# Tuning a minibinder against a cytochrome c domain

The binder covers a mostly helical surface of a cytochrome c domain-containing protein from Alphaproteobacteria. Alanine, leucine and threonine form the middle of this patch, with glutamines, a serine and a partly charged loop around them. The 65-residue minibinder meets it with its first and third helices.

Target sequence: MKSTLAILAMAISVPSMAIAQTPPPYQPGMGDLMVTIVQPRHLKLGLAGQARNWDYADYAQHELEESLEAVEKHIPKWRNLDIAALMAATVKQPLEAIEKAVKAKNAAAFDASFKQLTDACNACHQSSNLPAIVIKVPDASAFPNQEFRVTRP

Starting binder sequence: GKPVAAALVTILKLLKKVLPEEDFKEAREKLFEVGEKADDDDDEAVEEAIKIAQDALRRYRERQQ

Here is the predicted structure of the unmutated complex.
């Protein structure tokens, strides 16, 4: 008789753990994504290109492209703007040009296409009524713990 | 429907903020024609609208270089 009551008490405790499994998913705002996953990668790609480090520039270009795709996925509509249409109209062509310049190791094409990408960032900000957010071609590193110059053994 | 109209409005807002008036008016006429012919869920109309915007922005950027 006493053993049967102990089994019931253990069975009751199990359902409570299933209810407390997961917090709500983090839902980033547009500003959070821009500052955390987009802006650092724009900066790193610019620094890689300035250093003519084509191996890292290739990596950084794909990382930036993935970050912009994540913005589209997480925030497909923002302040009644179609983010996929906006991205396609502004950043996709410069990103393709950057990829081609990196593959060709073409410094002049990289510099021109990276400026076009930077202008596209600002075009989106202007069209979104955020003209105070001005992105520029990098003139300094925010990554003192990363080497952007080409290194060889 | 909503996807086409939302895309066109978004693209028009972009171009109005960025392009000189004469370039904007030219692109707006082309985008208006796309919108008149499009059905609500016309992905090809959205693609055409994007190409119109890309061409207008590219020509403007080339003049700035």
């Amino acid at each position: 008789m006493k053993s049967t009551l102990a089994i019931l008490a253990m069975a009751i405790s199990v359902p409570s753990m299933a209810i407390a499994q997961t917090p709500p998913p983090y839902q980033p705002g547009m500003g959070d994504l821009m500052v955390t996953i987009v802006q650092p990668r724009h900066l790193k790609l610019g620094l890689a290109g300035q250093a003519r480090n084509w191996d890292y520039a290739d990596y950084a270009q794909h990382e930036l492209e993935e970050s912009l795709e994540a913005v589209e996925k997480h925030i497909p509509k923002w302040r009644n703007l179609d983010i996929a249409a906006l991205m396609a109209a502004t950043v996709k062509q410069p990103l393709e040009a950057i990829e081609k310049a990196v593959k060709a190791k073409n410094a002049a094409a990289f510099d021109a296409s990276f400026k076009q990408l930077t202008d596209a960032c600002n075009a989106c900000h202007q069209s979104s009524n955020l003209p105070a957010i001005v992105i520029k071609v990098p003139d300094a590193s925010a990554f003192p713990n990363q080497e952007f110059r080409v290194t060889r053994p | 429907g909503k996807p086409v109209a939302a895309a066109l409005v978004t693209i028009l807002k972009l171009l109005k903020k960025v392009l000189p008036e004469e370039d904007f008016k030219e692109a707006r006429e082309k985008l208006f024609e796309v919108g008149e012919k499009a059905d609500d869920d016309d992905d090809e109309a959205v693609e055409e609208a994007i190409k119109i915007a890309q061409d207008a922005l590219r020509r403007y950027r080339e003049r700035q270089q």

All structures and outcomes here are a structural model's predictions, plausible but untested by experiment. Each mutant is made from, and compared with, the best design so far. Changed residues always belong to the binder, and the residues they touch belong to the target.

## Gln54 to Leu

Gln54, on helix 3, hydrogen-bonds to the backbone of target Ala88 and rests against Ala89. Should this mutant be expected to bind worse than the starting design?

Result: Yes, far worse by prediction, and no reliable pose emerges. Leucine's side chain cannot form hydrogen bonds, so the change probably removes an anchor.

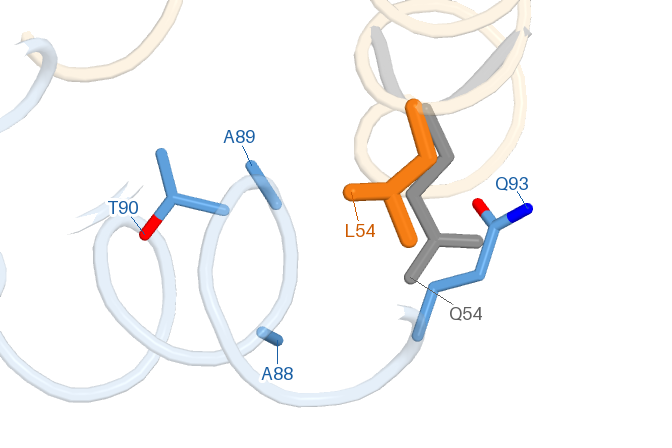
Gln54 to Leu, overlaid on the earlier pose near Ala88 and Ala89, with the old side chain gray, the new one orange and target residues blue. These views use one predicted model apiece and draw its polar contacts as dashes; the text counts only contacts that most of the models share.

## Lys17 to Ile

Lys17, on helix 1, lies against target Gln126 and Ser127. Judge this mutant: does predicted binding drop?

Result: No, it climbs, and Ile17 is carried forward. It touches the same residues, while binder Leu14 loses Ser127. A stiffer, uncharged side chain may cover this spot at less cost than flexible lysine.

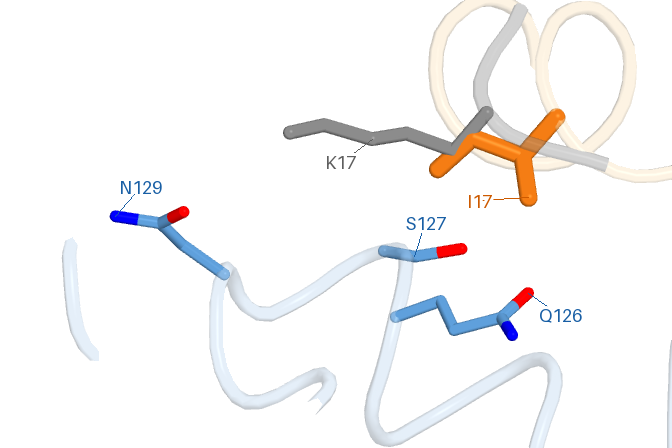
Lys17 to Ile beside target Gln126 and Ser127.

## Ala7 to Leu

Ala7, on helix 1, only grazes target Asp82 and Ala85. If leucine goes in, does modelled binding go down?

Result: Yes, it drops. Leu7 meets Ala85 and Leu86, but the binder shifts. Despite new contacts further along the helix, binder Thr10 loses Leu81 and Asp82, including its backbone hydrogen bond. The added bulk seems to pry it off the target's loop.

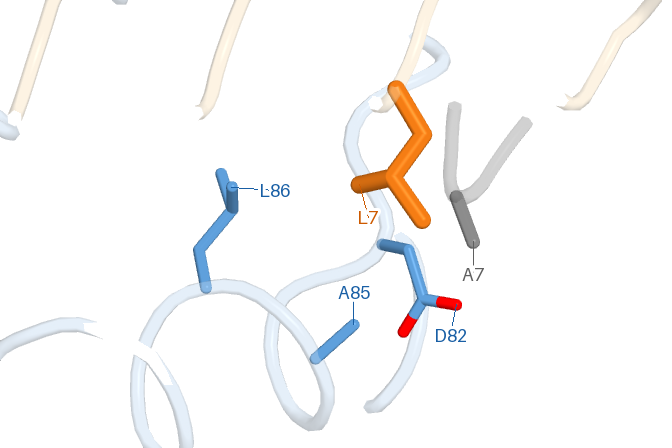
Ala7 to Leu near target Asp82, Ala85 and Leu86.

## Lys2 to Leu and Ala53 to Trp

Lys2, on helix 1, has no lasting target contact, and Ala53, on helix 3, brushes target Ala89. How does this pair look for predicted binding?

Result: Very poor, with no dependable pose. Tryptophan may be too large for the space by Ala89, but neither change is tested alone.

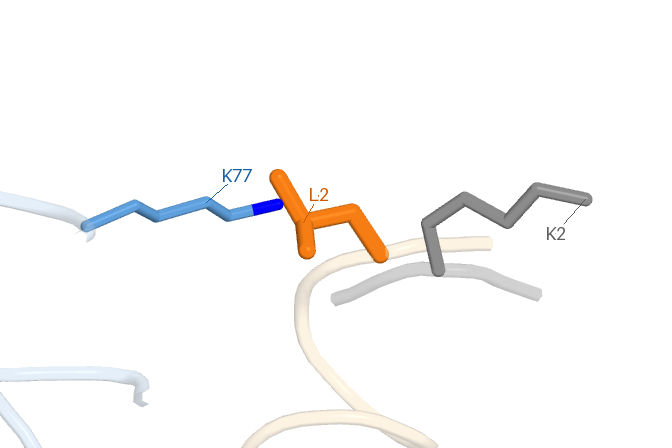
Lys2 to Leu, overlaid on the earlier pose near target Lys77.

## Leu14 to Phe

Leu14, on helix 1, nestles against target Leu86, Thr90 and Ala123. Would the mutant be expected to outcompete the best design so far?

Result: No, it is predicted to lose by a wide margin. Phe14 keeps those partners and reaches Cys124, while binder Ala7 and Gln54 gain contacts. The gains do not explain the decline; perhaps the rigid ring fits this hollow badly.

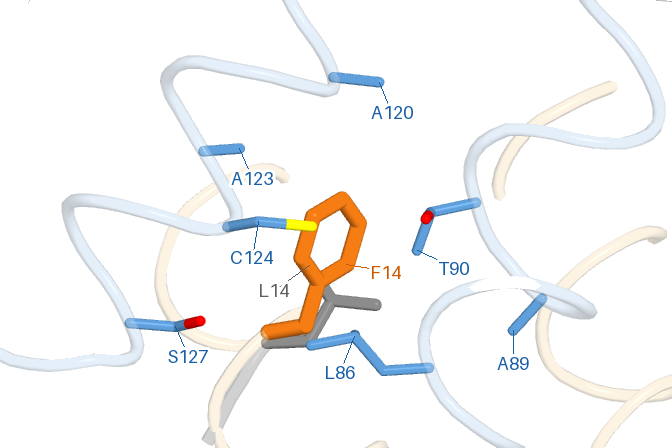
Leu14 to Phe among target Leu86, Thr90, Ala123 and Cys124.

## Ile50 to Leu

Ile50, on helix 3, sits on target Ala85 and Ala88. Should we expect this mutant to bind worse than the best design so far?

Result: Yes, much worse in the model. Leu50 retains only Ala85, the pose moves, and binder Thr10 and Gln54 lose packing against Asp82 and Gln93, respectively. Isoleucine branches closer to the backbone than leucine, which may suit these small alanines.

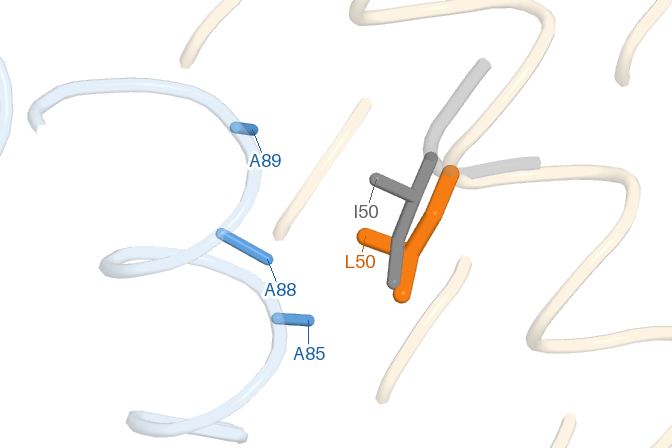
Ile50 to Leu facing target Ala85 and Ala88.

## Val18 to Lys and Ala53 to Met

Val18, on helix 1, lightly touches target Ala123, as Ala53 does Ala89. Judge this pair: does computed binding fall?

Result: Yes, steeply, and the model finds no convincing pose. A charge beside a nonpolar patch or crowding at position 53 could be responsible; the two cannot be separated.

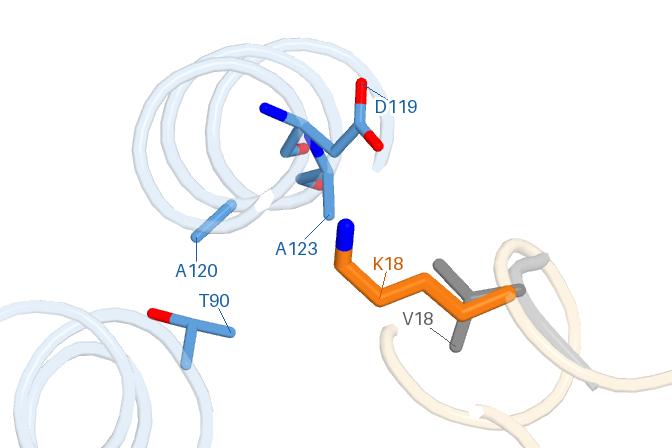
Val18 to Lys, overlaid on the earlier pose near target Asp119 and Ala123.

## Ile11 to Phe

Ile11, on helix 1, just reaches target Ala85. With phenylalanine here, does predicted binding go down?

Result: Yes, sharply, leaving no trustworthy pose. A light contact need not mean spare room, and the ring may crowd the target's helix or disturb the binder's own packing.

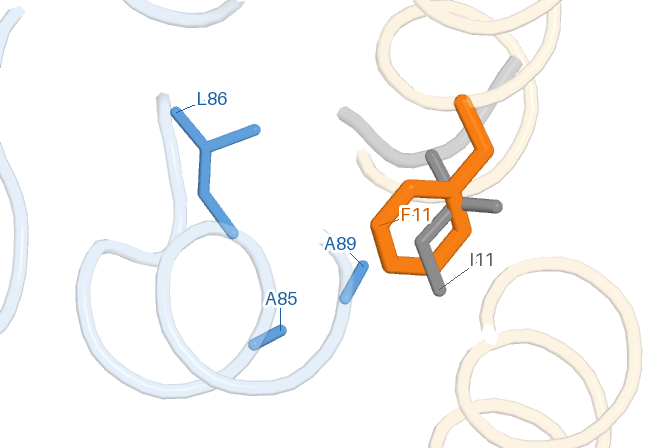
Ile11 to Phe near target Ala85, Leu86 and Ala89.

## Ala7 to Ser and Leu14 to Phe

Ala7 skims target Asp82 and Ala85, while Leu14 contacts Leu86, Thr90 and Ala123. How does this combination look in the model?

Result: Very poor; predicted binding deteriorates greatly. Ser7 hydrogen-bonds to Asp82, and Phe14 again extends to Cys124. Phe14 alone causes a large loss, so it is the likely culprit, and serine does not rescue it.

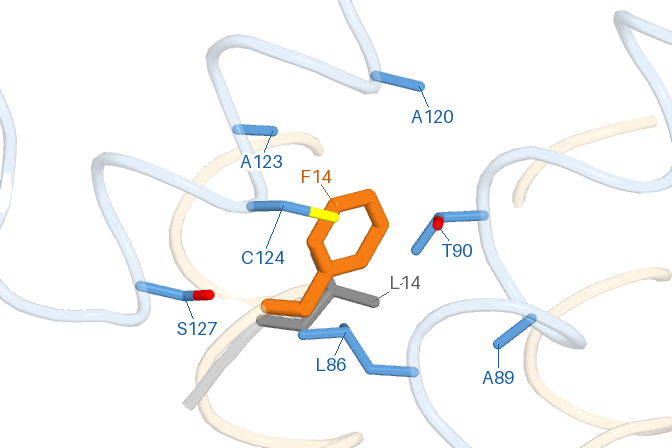
Leu14 to Phe in the double mutant, near target Leu86, Thr90 and Cys124.

## Lys13 to Arg and Arg61 to Asn

Lys13, on helix 1, grazes target Leu81 and Ser127. Arg61, on helix 3, hydrogen-bonds to Gln93 and leans on Gln116. Would this mutant be predicted to outcompete the best design so far?

Result: No, it would likely lose heavily, and its placement is uncertain. Asparagine is probably too short to span those glutamines, though Arg13 may also contribute.

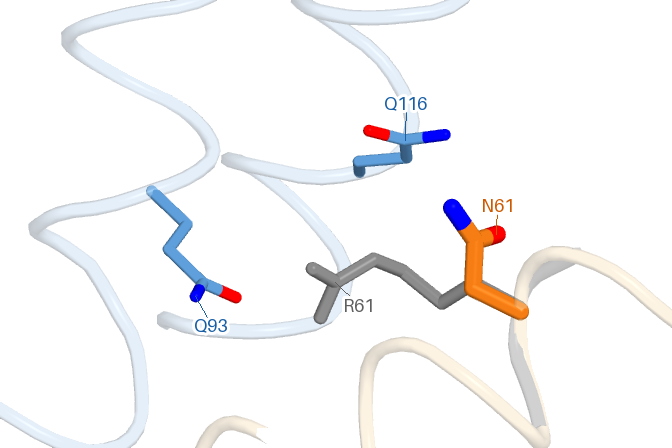
Arg61 to Asn, overlaid on the earlier pose by target Gln93 and Gln116.

## Pro3 to Leu

Pro3, early in helix 1, makes only glancing contact with target Asp82. Is the mutant expected to bind worse?

Result: No, about the same by prediction, and Pro3 stays. Leu3 finds no steady partner, suggesting that this position lies outside the working interface.

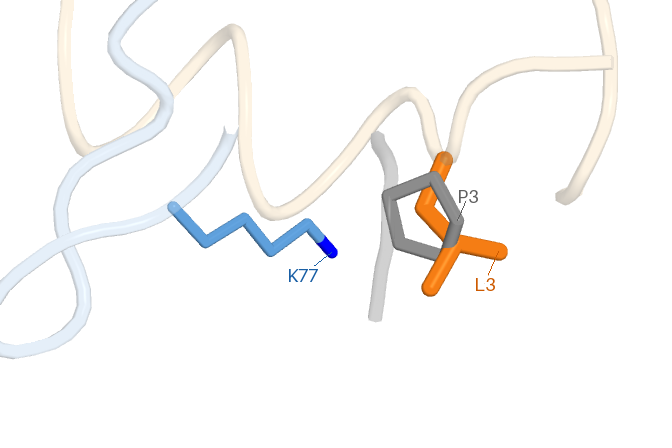
Pro3 to Leu near target Lys77.

## Arg61 to Lys

Arg61 hydrogen-bonds to target Gln93 and lies along Gln116. Judge this mutant: does modelled binding drop?

Result: Yes, drastically, with no credible pose. Lysine keeps the positive charge, so what matters is probably arginine's reach and its flat guanidinium group, which can donate several hydrogen bonds.

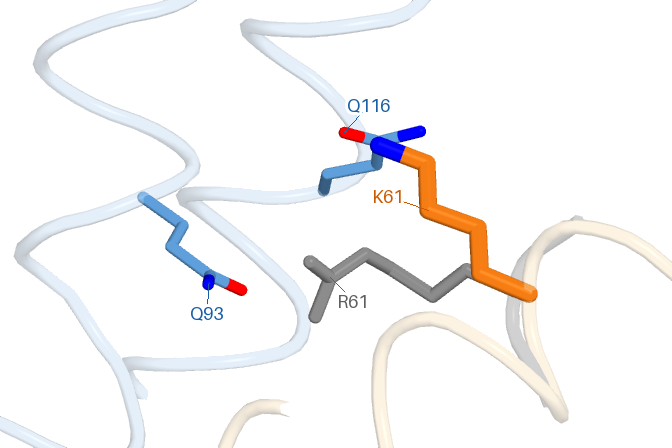
Arg61 to Lys, overlaid on the earlier pose by target Gln93 and Gln116.

## Gln54 to Met

Gln54 bonds to the backbone of target Ala88 and now rests on Gln93. If methionine replaces it, does predicted binding go down?

Result: Yes, a long way, and the pose is unresolved. Methionine has similar length but, like leucine, lacks the amide, which again points to the hydrogen bond.

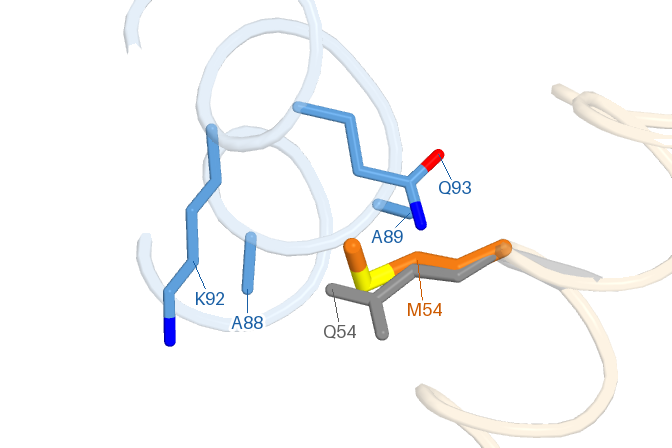
Gln54 to Met, overlaid on the earlier pose near target Ala88 and Gln93.

## Ala6 to Ser

Ala6, on helix 1, brushes Asp82 in the target's loop. How does serine look for predicted binding?

Result: Promising: it improves, and Ser6 joins Ile17 in the best design so far. The new hydroxyl hydrogen-bonds to Asp82, although binder Ile50 loses Ala85. A small polar group seems to suit this charged edge.

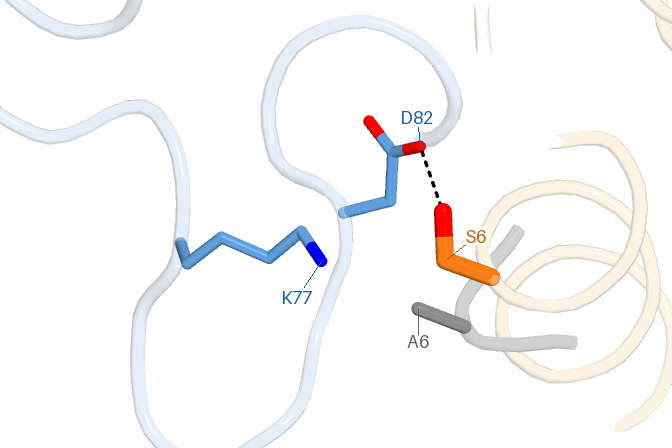
Ala6 to Ser near target Lys77 and Asp82.

## Lys13 to His

Lys13 now touches target Ser127 and hydrogen-bonds to its backbone. Would the mutant be expected to outcompete the best design so far?

Result: Probably not; they look evenly matched in the model, so Lys13 stays. His13 preserves both interactions, suggesting that either polar side chain can do this job.

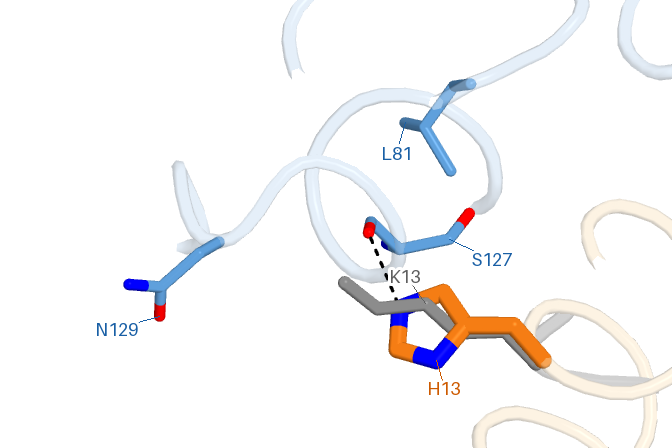
Lys13 to His beside target Leu81 and Ser127.

## Ser6 to Tyr

Ser6 hydrogen-bonds to target Asp82. Should this mutant be expected to bind worse?

Result: Yes, it is predicted to be worse. Tyr6 lies against Lys77 and Asn80 instead, and binder Ile50 regains Ala85. Tyrosine's hydroxyl probably sits too far from the helix to take over serine's role.

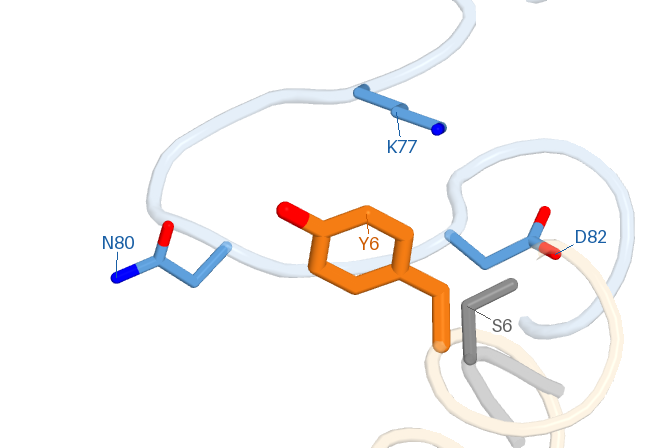
Ser6 to Tyr among target Lys77, Asn80 and Asp82.

## Ile11 to Leu and Leu14 to Val

Ile11 now has no consistent target contact, while Leu14 meets target Leu86, Thr90 and Ala123. Judge this pair: does predicted binding drop?

Result: No, it climbs, and both changes are kept. Leu11 reaches Ala85, and Val14 holds leucine's partners. Binder Ile50 recovers Ala85, and Arg61 bonds to Thr90's backbone and touches Pro94. Ser6 loses its Asp82 bond, and Val18 leaves Ala123. The helices may settle more comfortably, but neither change can be credited alone.

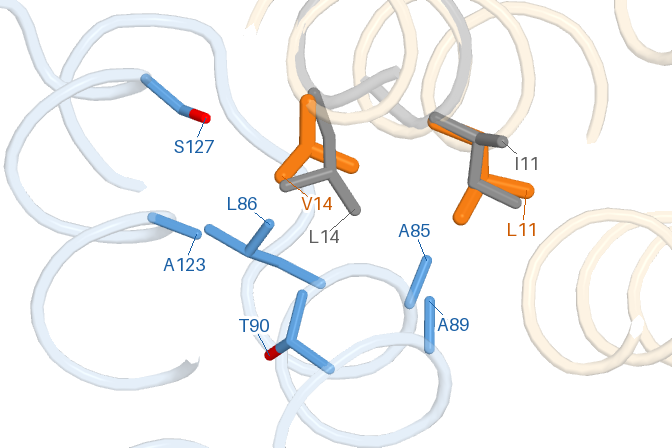
Ile11 to Leu and Leu14 to Val facing target Ala85, Leu86, Thr90 and Ala123.

## Val14 to Tyr

Val14 sits against target Leu86, Thr90 and Ala123. If tyrosine goes in, does computed binding go down?

Result: Yes, severely. Tyr14 adds Cys124, as phenylalanine does, but binder Leu11 loses Ala85, and Arg61 trades Thr90 and Pro94 for Gln93. Both aromatic residues appear too bulky for this hollow.

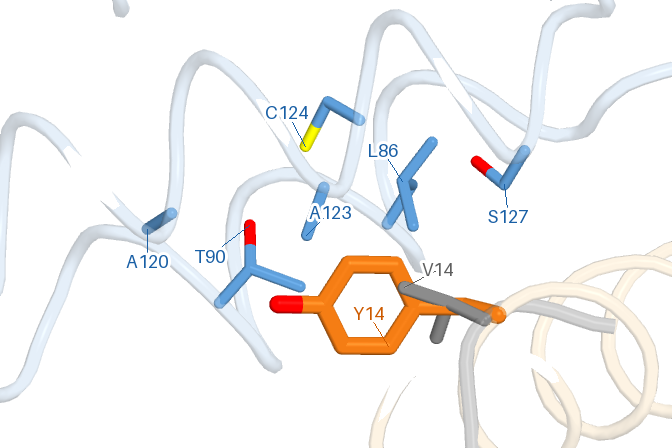
Val14 to Tyr among target Leu86, Thr90, Ala123 and Cys124.

## Leu11 to Met and Gln65 to Arg

Leu11 rests on target Ala85, and Gln65, in the binder's tail, skims Ala112 and Gln116. How does this pair look for predicted binding?

Result: Poor; it deteriorates, and neither change is kept. Met11 touches Ala85 and Ala89, while Arg65 only brushes Gln116. These contacts do not explain the loss or show which change causes it.

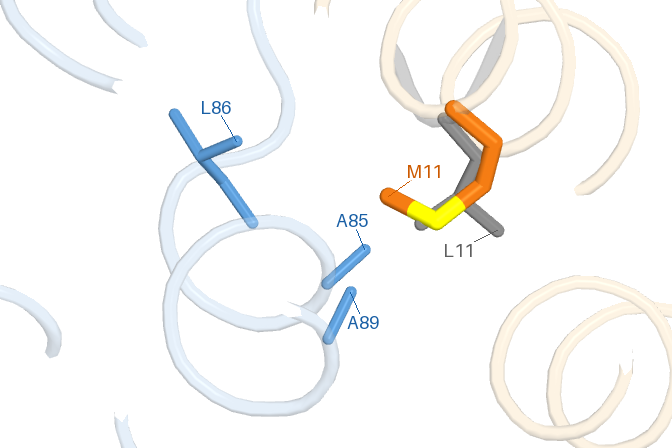
Leu11 to Met near target Ala85 and Ala89.

## What the predictions favor on this target

The best design overall combines Ala6 to Ser, Ile11 to Leu, Leu14 to Val and Lys17 to Ile. It is predicted to bind far better than the starting design, with a confidently modelled interface.

Final binder sequence: GKPVASALVTLLKVLKIVLPEEDFKEAREKLFEVGEKADDDDDEAVEEAIKIAQDALRRYRERQQ

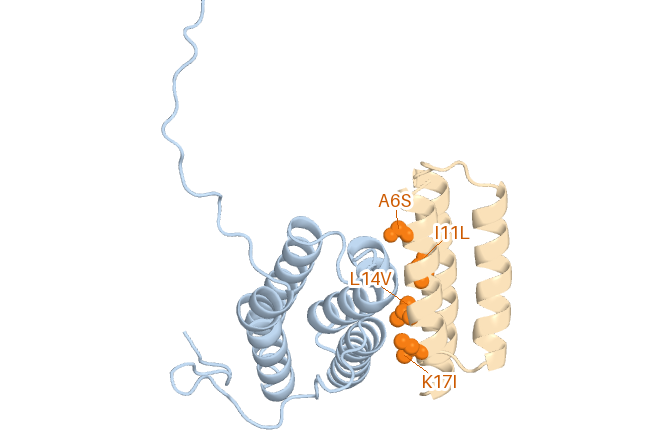
The final complex, with the target pale blue, the binder pale orange and the side chains that differ from the start as orange spheres.

On binder helix 1, the predictions favor modest aliphatic side chains: Leu11 on target Ala85, Val14 against Leu86, Thr90 and Ala123, and Ile17 over Gln126 and Ser127. Small polar residues suit the target's loop. Binder Thr10 bonds to Asp82's backbone, and Ser6, in the final model, bonds to Lys77. Position 13 accepts lysine or histidine beside Ser127.

On helix 3, the predictions favor keeping Ile50 on target Ala85 and Ala88, Gln54 bonded to Ala88's backbone, and Arg61 bonded to Thr90's backbone beside Pro94 and Gln116. Even similar replacements fare much worse at these positions.

The predictions weigh against aromatic rings at binder positions 6, 11 and 14, leucine at 7, and probably extra bulk at 53, though that is never tested alone. This target appears to want a close fit with well-placed hydrogen bonds, and larger side chains often add contacts while weakening predicted binding.